# Side-chain requirements of a minibinder against a DUF86 domain-containing protein

The target was a bacterial DUF86 domain-containing protein.

Target sequence: MAHRQEIENQFRKFESALKRLEEVLLIENYNDIIRDSAIKRFEFTFEMLWKLIKRISYFEGKFCNSPRQCFKFAFSIGLIEDENLFLEILEYRNLTVHTYYELNAKQVYEFLKEKGLIAFKSIYEKLKAYIDSI

Starting minibinder: MSVKELLRRMNLEDSVKKARKMLNDPDAIKDFDEEDMKFFERIKELFKKYKKEYPNSDEDDILMFTVVDLLV

Co-folded model of the target and the binder:
Amino acid sequence: MAHRQEIENQFRKFESALKRLEEVLLIENYNDIIRDSAIKRFEFTFEMLWKLIKRISYFEGKFCNSPRQCFKFAFSIGLIEDENLFLEILEYRNLTVHTYYELNAKQVYEFLKEKGLIAFKSIYEKLKAYIDSI
Amino acid sequence: MSVKELLRRMNLEDSVKKARKMLNDPDAIKDFDEEDMKFFERIKELFKKYKKEYPNSDEDDILMFTVVDLLV
Repeated sequence: MAHRQEIENQFRKFESALKRLEEVLLIENYNDIIRDSAIKRFEFTFEMLWKLIKRISYFEGKFCNSPRQCFKFAFSIGLIEDENLFLEILEYRNLTVHTYYELNAKQVYEFLKEKGLIAFKSIYEKLKAYIDSI
Repeated sequence: MSVKELLRRMNLEDSVKKARKMLNDPDAIKDFDEEDMKFFERIKELFKKYKKEYPNSDEDDILMFTVVDLLV
């Protein structure tokens, strides 16, 4: 099972996605273009993160197969300290579905600036340490 | 409306599907004006870049990188 290299490859994609999200959230002049970019980069970062946790779960023999299951797994092994914050991230991710987007886009953007980016950066550090240890 | 504006307004999954269609179906781009053709050339350039950078990644991941870089 060549799983360590697959984990590292997925980590690099998560790292790249997170950098792009942080860059757009640092832009101070809010407008609809910046908002929509931030939300799309959030969707991307979320996707790269839960796929990374899924690969780790397979490496650990635990087999999570949805974002919710994978965040619970990550909490159980200490990659996530605040499980409720990541469940909140999942709720905001669900608000980016096309049907709800225009009603909630500003709220999602504000959540990312206030809590979401910090949460992703926290698990990034835990994941980096984890990957170095295996 | 321009292709760039259309992709900006779509969620990530739908924008990936749109970009894939543009790359694979000549009919999807046959009526593009100059601005949309320049944007499509940028899509091709980024797709090639990320395919080279992540050669073992599935196409959906490559398209996500491509789409995200186009929008700001």

All structures and effects on binding described here were computational predictions, not measurements.

## The aromatic residues near target R20

The first step was F65W, and the predicted binding verdict was strongly unfavorable. In binder helix 4, F65 had rested against target K13, S16, R20 and F44. Tryptophan kept these contacts except with R20, while binder Y50 lost its hydrogen bond to R20, D61 left target M48 and V68 left target R41. The larger ring probably crowded a closely fitted site.

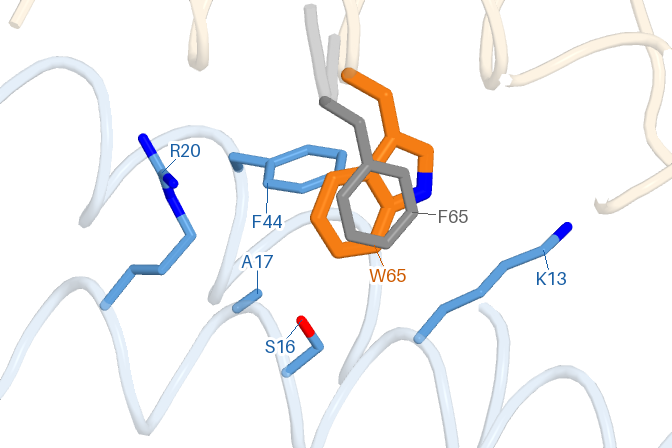
F65W with target K13, S16, R20 and F44, showing the old side chain in gray, the new one in orange and target residues in blue. Each close-up shows one of several predicted models, with close polar atoms joined by dashes; a bond that most other predictions lack is treated as absent in the text.

Benchmarked against the current lead, still the starting design, Y50L ranked far lower for predicted binding. Y50, in binder helix 3, had hydrogen-bonded to target R20. Leucine, shorter and without a hydroxyl, made no lasting contact, and the salt bridge from binder R8 to target D36 also disappeared.

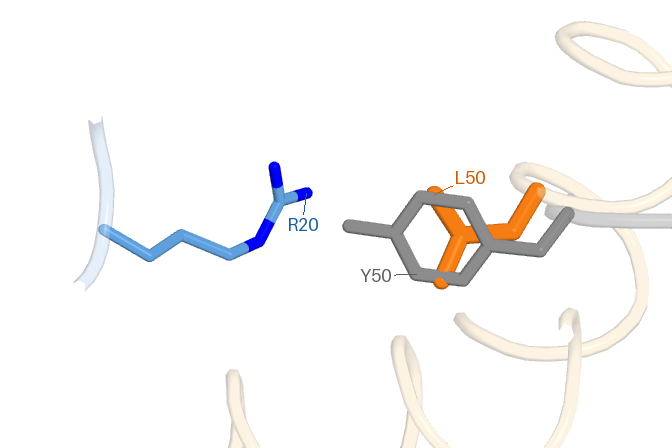
Y50L with target R20.

Against the target, F65Y was predicted to perform far worse than the current lead. The model could not place this variant reliably, so its contacts were unknown. Since tyrosine adds only a hydroxyl, the site around target F44 may have had no room or partner for that group.

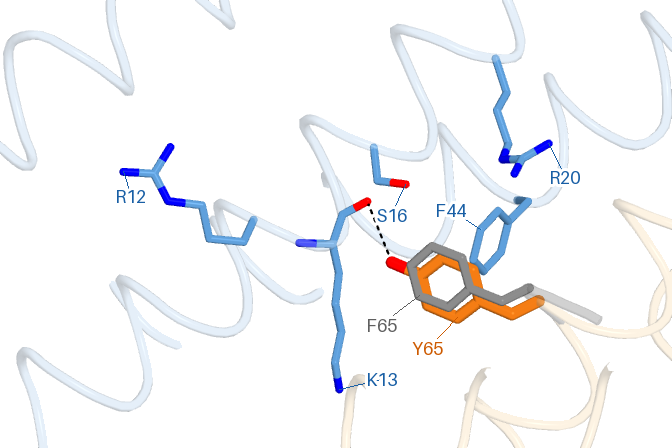
F65Y with target R12, K13, S16, R20 and F44.

## The binder's loops and helix 4

For N11S+V72T, the computed verdict was favorable, and the variant became the current lead. Binder loop residue 11 only grazed the target before and after. At the binder's C-terminus, V72 had leaned on target S37, whereas threonine also reached K40 and hydrogen-bonded to R41 through backbone and side chain. Binder L7 lost its backbone bond to target K40, and R8 its contacts with target I33 and D36. The new terminal bonds were a plausible benefit, but neither mutation was tested alone.

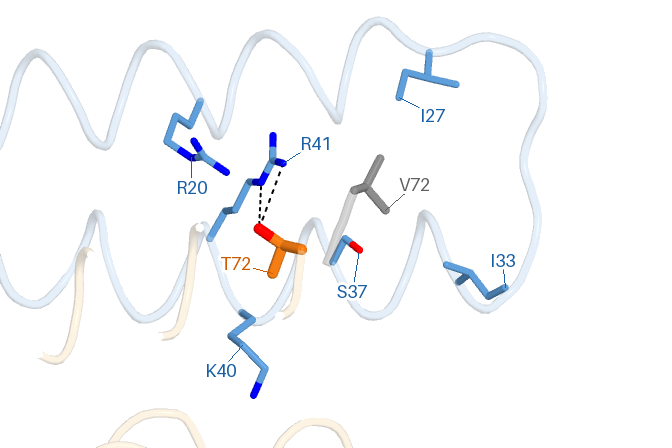
V72T with target I33, S37, K40 and R41.

Compared with this new lead, M64I ranked far lower for predicted binding. M64, in binder helix 4, had lain against target F44 and E47, but the variant had no dependable placement. Isoleucine branches close to the backbone and perhaps could not follow the path of the flexible methionine.

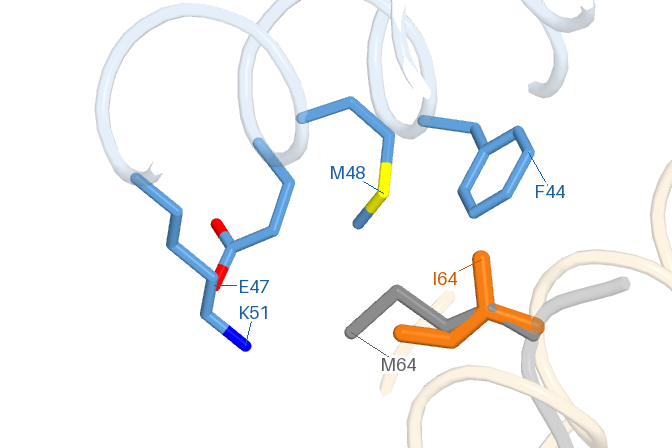
M64I with target F44, E47, M48 and K51.

T72E was likewise expected to perform far worse than the current lead. The binder adopted a different pose, in which glutamate formed a salt bridge with target K51 in place of threonine's contacts with S37, K40 and R41. The new charge pair evidently did not compensate for the original arrangement.

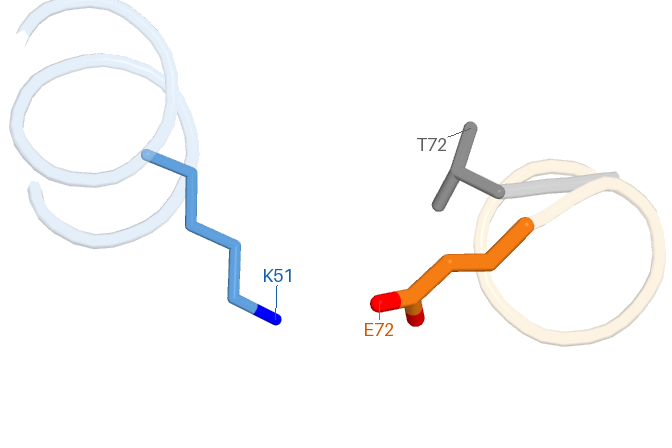
T72E with target K51, the old binder laid onto the new pose.

Looking at Y54Q, the predicted binding verdict was neutral, and the mutation was not kept. Binder loop residue Y54 had rested on target K13, which glutamine only brushed. Binder S57 also lost its packing against K13, and F65 against target S16. The aromatic ring therefore seemed dispensable in this lead.

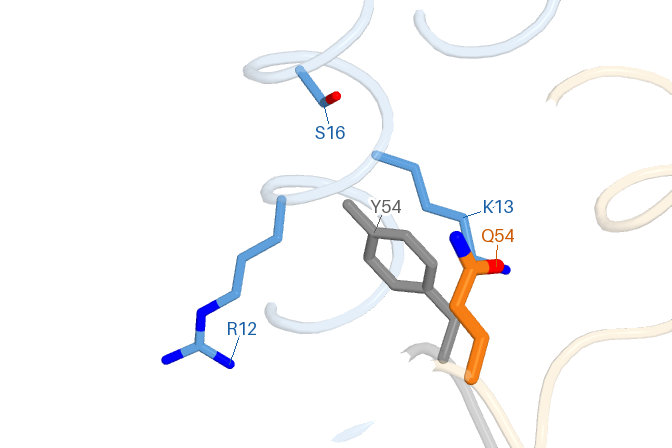
Y54Q with target R12, K13 and S16.

Benchmarked against the current lead, L71F ranked higher for predicted binding and was carried forward. In the binder's C-terminal loop, L71 had by then made only slight contact with target S37. Phenylalanine settled against target K40, and its backbone hydrogen-bonded to S37 and R41. Binder L7 regained its bond to K40, and R8 engaged target I33 and the D32 backbone, although binder L12, S57 and T72 each lost some packing. A broad ring suits the aliphatic stem of a lysine and may have steadied the terminus.

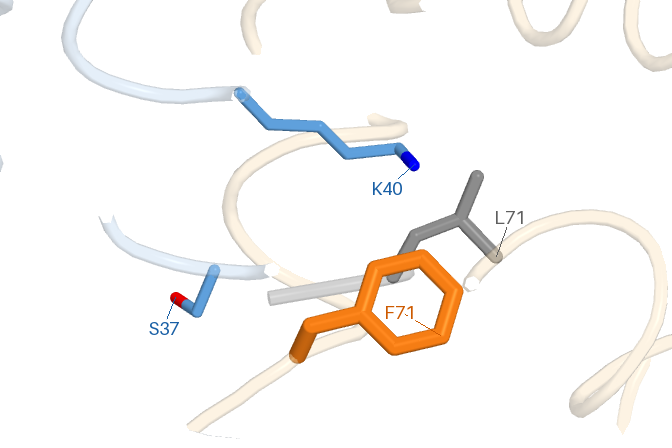
L71F with target S37 and K40.

Against the target, Y54F performed worse than the current lead in the prediction. In this lead, binder Y54 both rested on target K13 and hydrogen-bonded to S16, and phenylalanine kept only the packing. Binder R8 lost a backbone bond to target K40, and binder K49 approached the like-charged target R20, despite added packing by binder L12 and Y50. Given the earlier tolerance of glutamine, a polar group may have mattered more here than the ring.

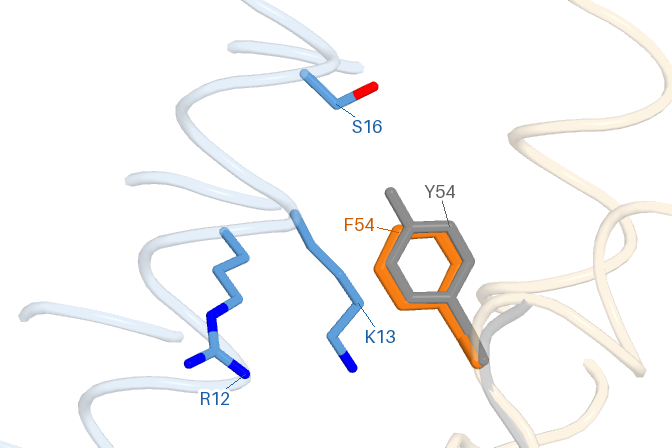
Y54F with target R12, K13 and S16.

## The surroundings of target K40, E43 and K13

For S11D, the computed verdict was strongly unfavorable. Binder S11 had only skimmed target E43, T96 and V97. Aspartate gained contact with V97 but brought a negative charge close to E43, and binder Y54 lost its bond to target S16. Repulsion was the likeliest explanation, showing how a marginal position could still constrain the design.

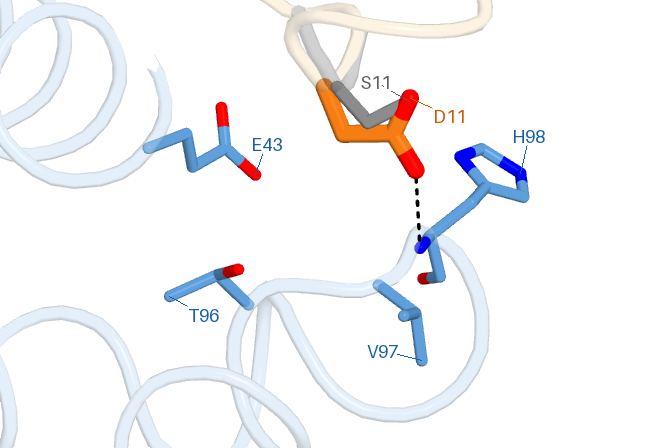
S11D with target E43, T96, V97 and H98.

Relative to the current lead, S15D+F65V ranked far lower for predicted binding. In binder helix 2, aspartate turned a faint contact with target K40 into a salt bridge. Valine at 65, however, reached only target F44, giving up K13, S16 and R20. Binder Y50 lost its bond to R20, and binder R8 and V67 lost contacts with K40, which V68 now touched. An underfilled site would fit the sensitivity of position 65, although the two effects were not separated.

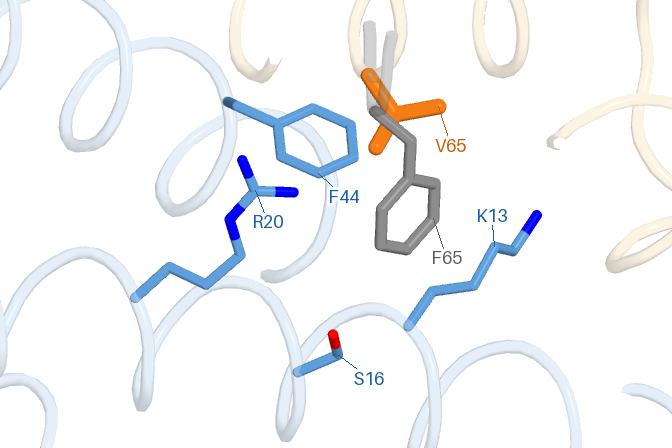
F65V with target K13, S16, R20 and F44.

E13Q+S57A was predicted to perform worse than the current lead. Residue 13, in binder helix 2, remained peripheral, grazing target E43 and now also R93. Alanine at binder loop position 57 could not make serine's hydrogen bond to target K13, and the bond from binder Y54 to target S16 vanished too. These polar losses may have been responsible, but the pairing left the cause open.

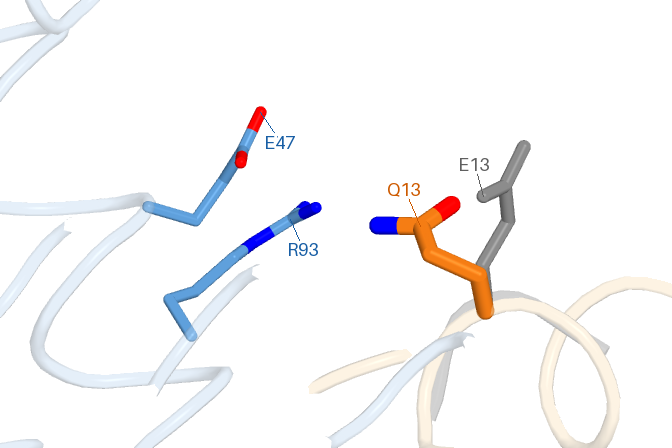
E13Q with target E47 and R93.

Looking at R9K+S15G, the modelled binding verdict was neutral, and the lead was retained. Binder R9, in helix 1, and S15 had each made only glancing contact with target K40, and neither replacement touched the target consistently. Both original side chains appeared to contribute little.

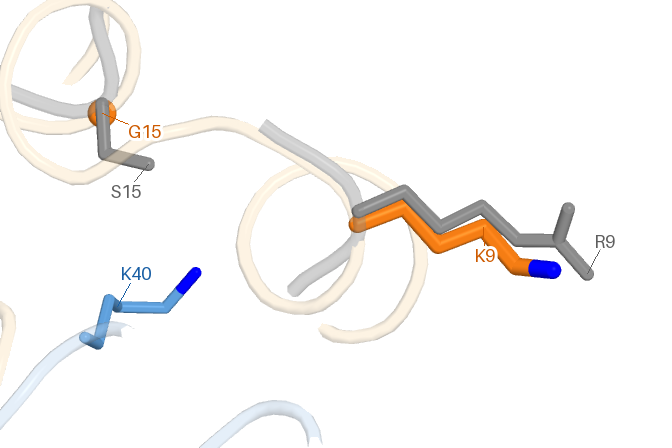
R9K+S15G with target K40.

Benchmarked against the current lead, L7R ranked lower for predicted binding. L7, in binder helix 1, had bonded to target K40 through its backbone, and arginine lost that bond. Binder R9 gained salt bridges with target D32 and D36 but approached the like-charged R35, while binder R8 and Y54 lost their bonds to target D32 and S16. Leucine may have served mainly to position the helix end.

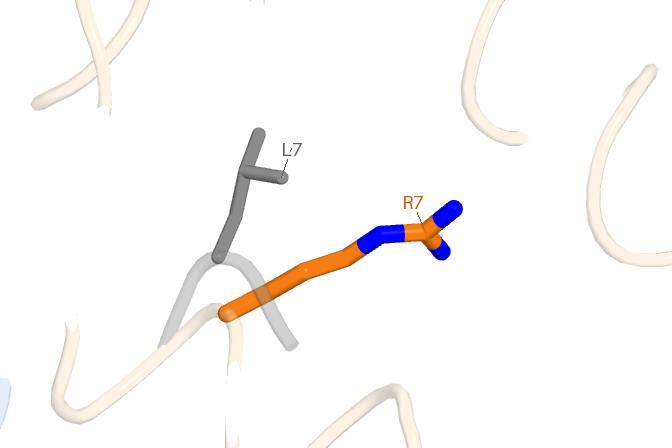
L7R, with no target residue close enough to be drawn.

## The central contacts around target F44

Against the target, L12K was expected to perform far worse than the current lead. L12, in binder helix 2, had nestled against target E43 and F44, with a backbone hydrogen bond to E43. No trustworthy complex emerged for lysine. A charge was presumably hard to accommodate beside F44, even with a glutamate nearby.

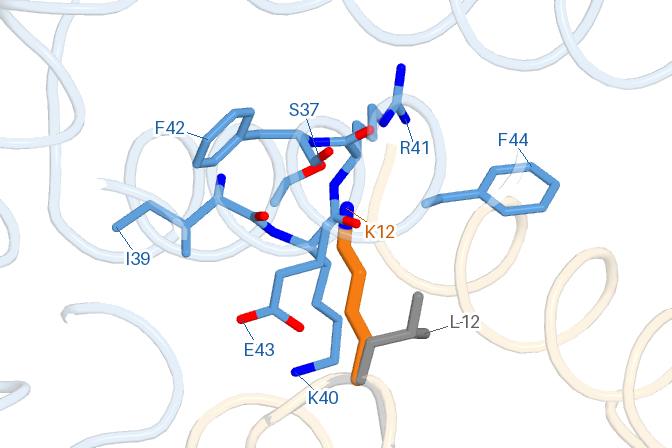
L12K laid onto the earlier design's pose, with target K40, R41, E43 and F44.

For L12V, the predicted verdict was also strongly unfavorable. Valine kept the backbone bond and lay against target K40 and E43, but no longer reached F44. Binder E13 came near the like-charged target E43 and E47, and binder R8 and V67 lost contacts with K40, although binder R9 gained a salt bridge to target E102. Together with L12K, this suggested a need for both leucine's reach and its nonpolar character.

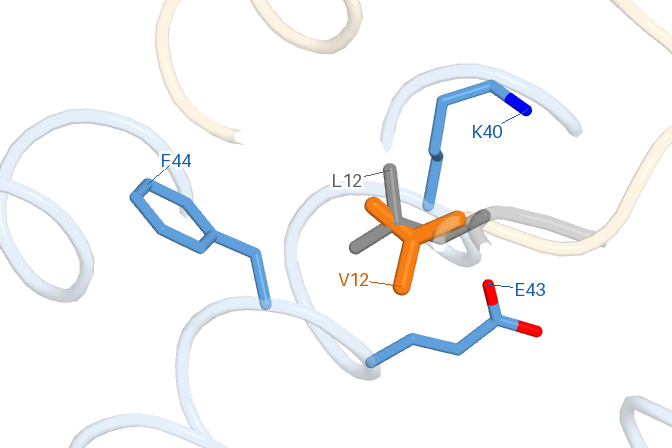
L12V with target K40, E43 and F44.

Compared with the current lead, D61V+V68W ranked far lower for predicted binding. In binder helix 4, D61 had formed salt bridges with target K13 and K51 and touched M48, while V68 had fitted against target R41 and F44. The variant could not be positioned with confidence. Removing the charge, adding a bulky ring, or both could have been responsible.

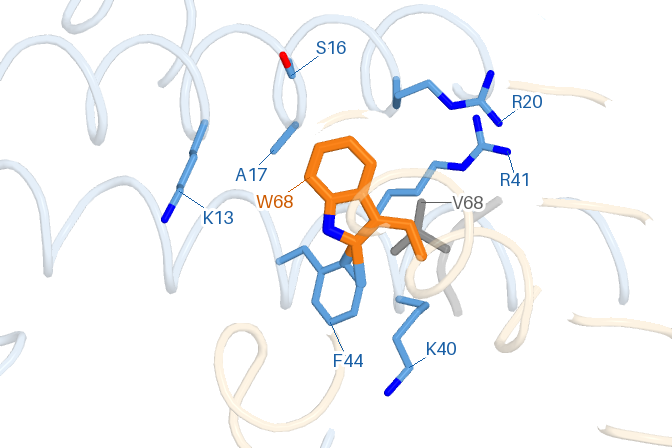
V68W with target R20, K40, R41 and F44.

## The edges of the interface

S57Y performed far worse than the current lead in the model. Tyrosine lay against target K13 instead of hydrogen-bonding to it as serine had. Binder Y54 lost its contacts with target K13 and S16, and Y50 its bond to target R20. The large ring probably displaced its neighbors from their partners.

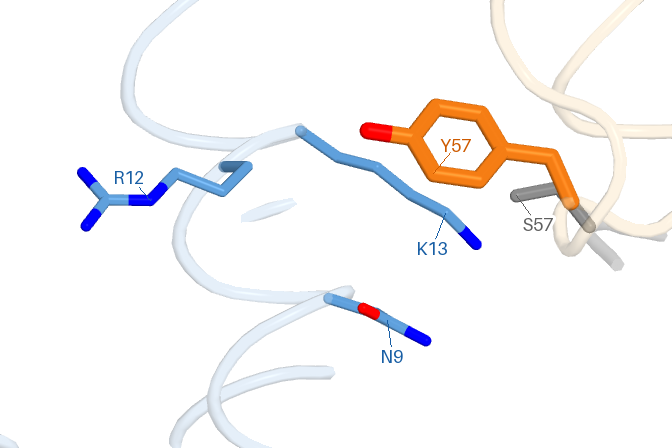
S57Y with target N9, R12 and K13.

Looking at T72P, the predicted binding verdict was favorable, and the variant became the current lead. In the preceding lead, binder T72 had only skirted target V24, I33, S37 and R41. Proline sat against target I33 and I34, with backbone hydrogen bonds to S37 and R41. Binder F71 gave up its bond to S37, while V68 gained contact with target K40. The rigid, nonpolar ring plausibly suited the isoleucines while restraining the chain end.

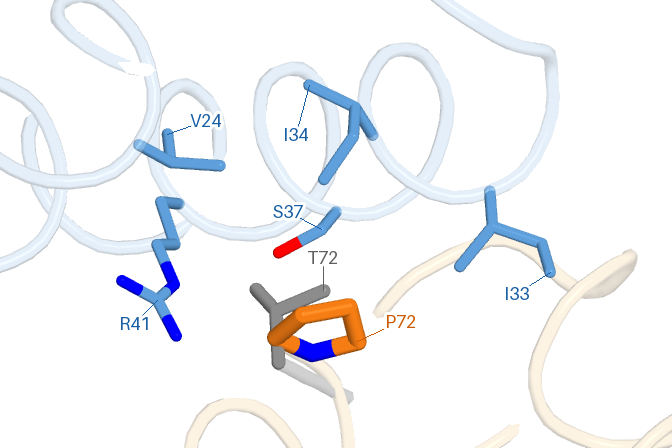
T72P with target I33, I34, S37 and R41.

## What the predictions favored against this target

The best design carried N11S, L71F and V72P, the last by way of threonine. It ranked far above the starting design for predicted binding, and its interface was modelled with confidence.

Final minibinder: MSVKELLRRMSLEDSVKKARKMLNDPDAIKDFDEEDMKFFERIKELFKKYKKEYPNSDEDDILMFTVVDLFP

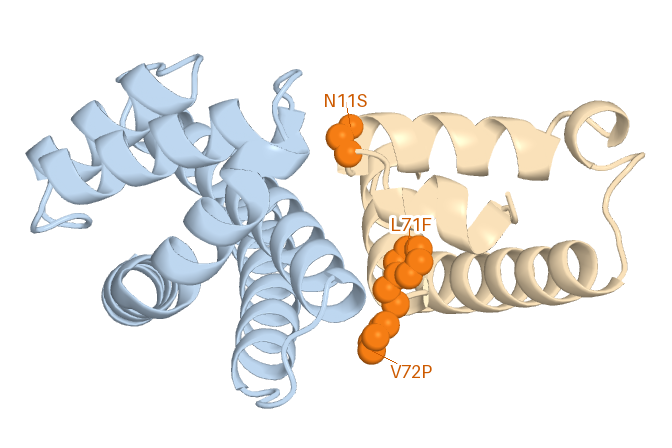
The final complex, with the target in pale blue, the binder in pale orange and side chains that differ from the start as orange spheres.

The predictions favored a closely fitted nonpolar core around target F44, supplied by binder L12, M64, F65 and V68. Leucine at 12, methionine at 64 and phenylalanine at 65 outranked every replacement tried, even similar ones. Around this core, they favored keeping polar partners: binder Y50 for target R20, a polar residue at 54 near target S16, and a small hydrogen-bonding residue at 57 for target K13. Binder D61 paired with target K13 and K51, D69 with R20, and R8 with D36, although none of these binder residues was mutated alone.

The clearest predicted gains came at the binder's C-terminus, with an aromatic ring at 71 against target K40 and proline at 72 against target I33 and I34, their backbones bonding to target S37 or R41. The models also favored retaining binder L7, whose backbone joined those of R8 and M10 in holding target K40, and a small neutral residue at 11. They disfavored acidic residues at binder positions 11 and 72, basic residues at 7 and 12, and extra bulk at 57 and 65. New salt bridges appeared in several lower-ranked variants, so the predictions gave no support to pursuing one at the expense of the existing fit.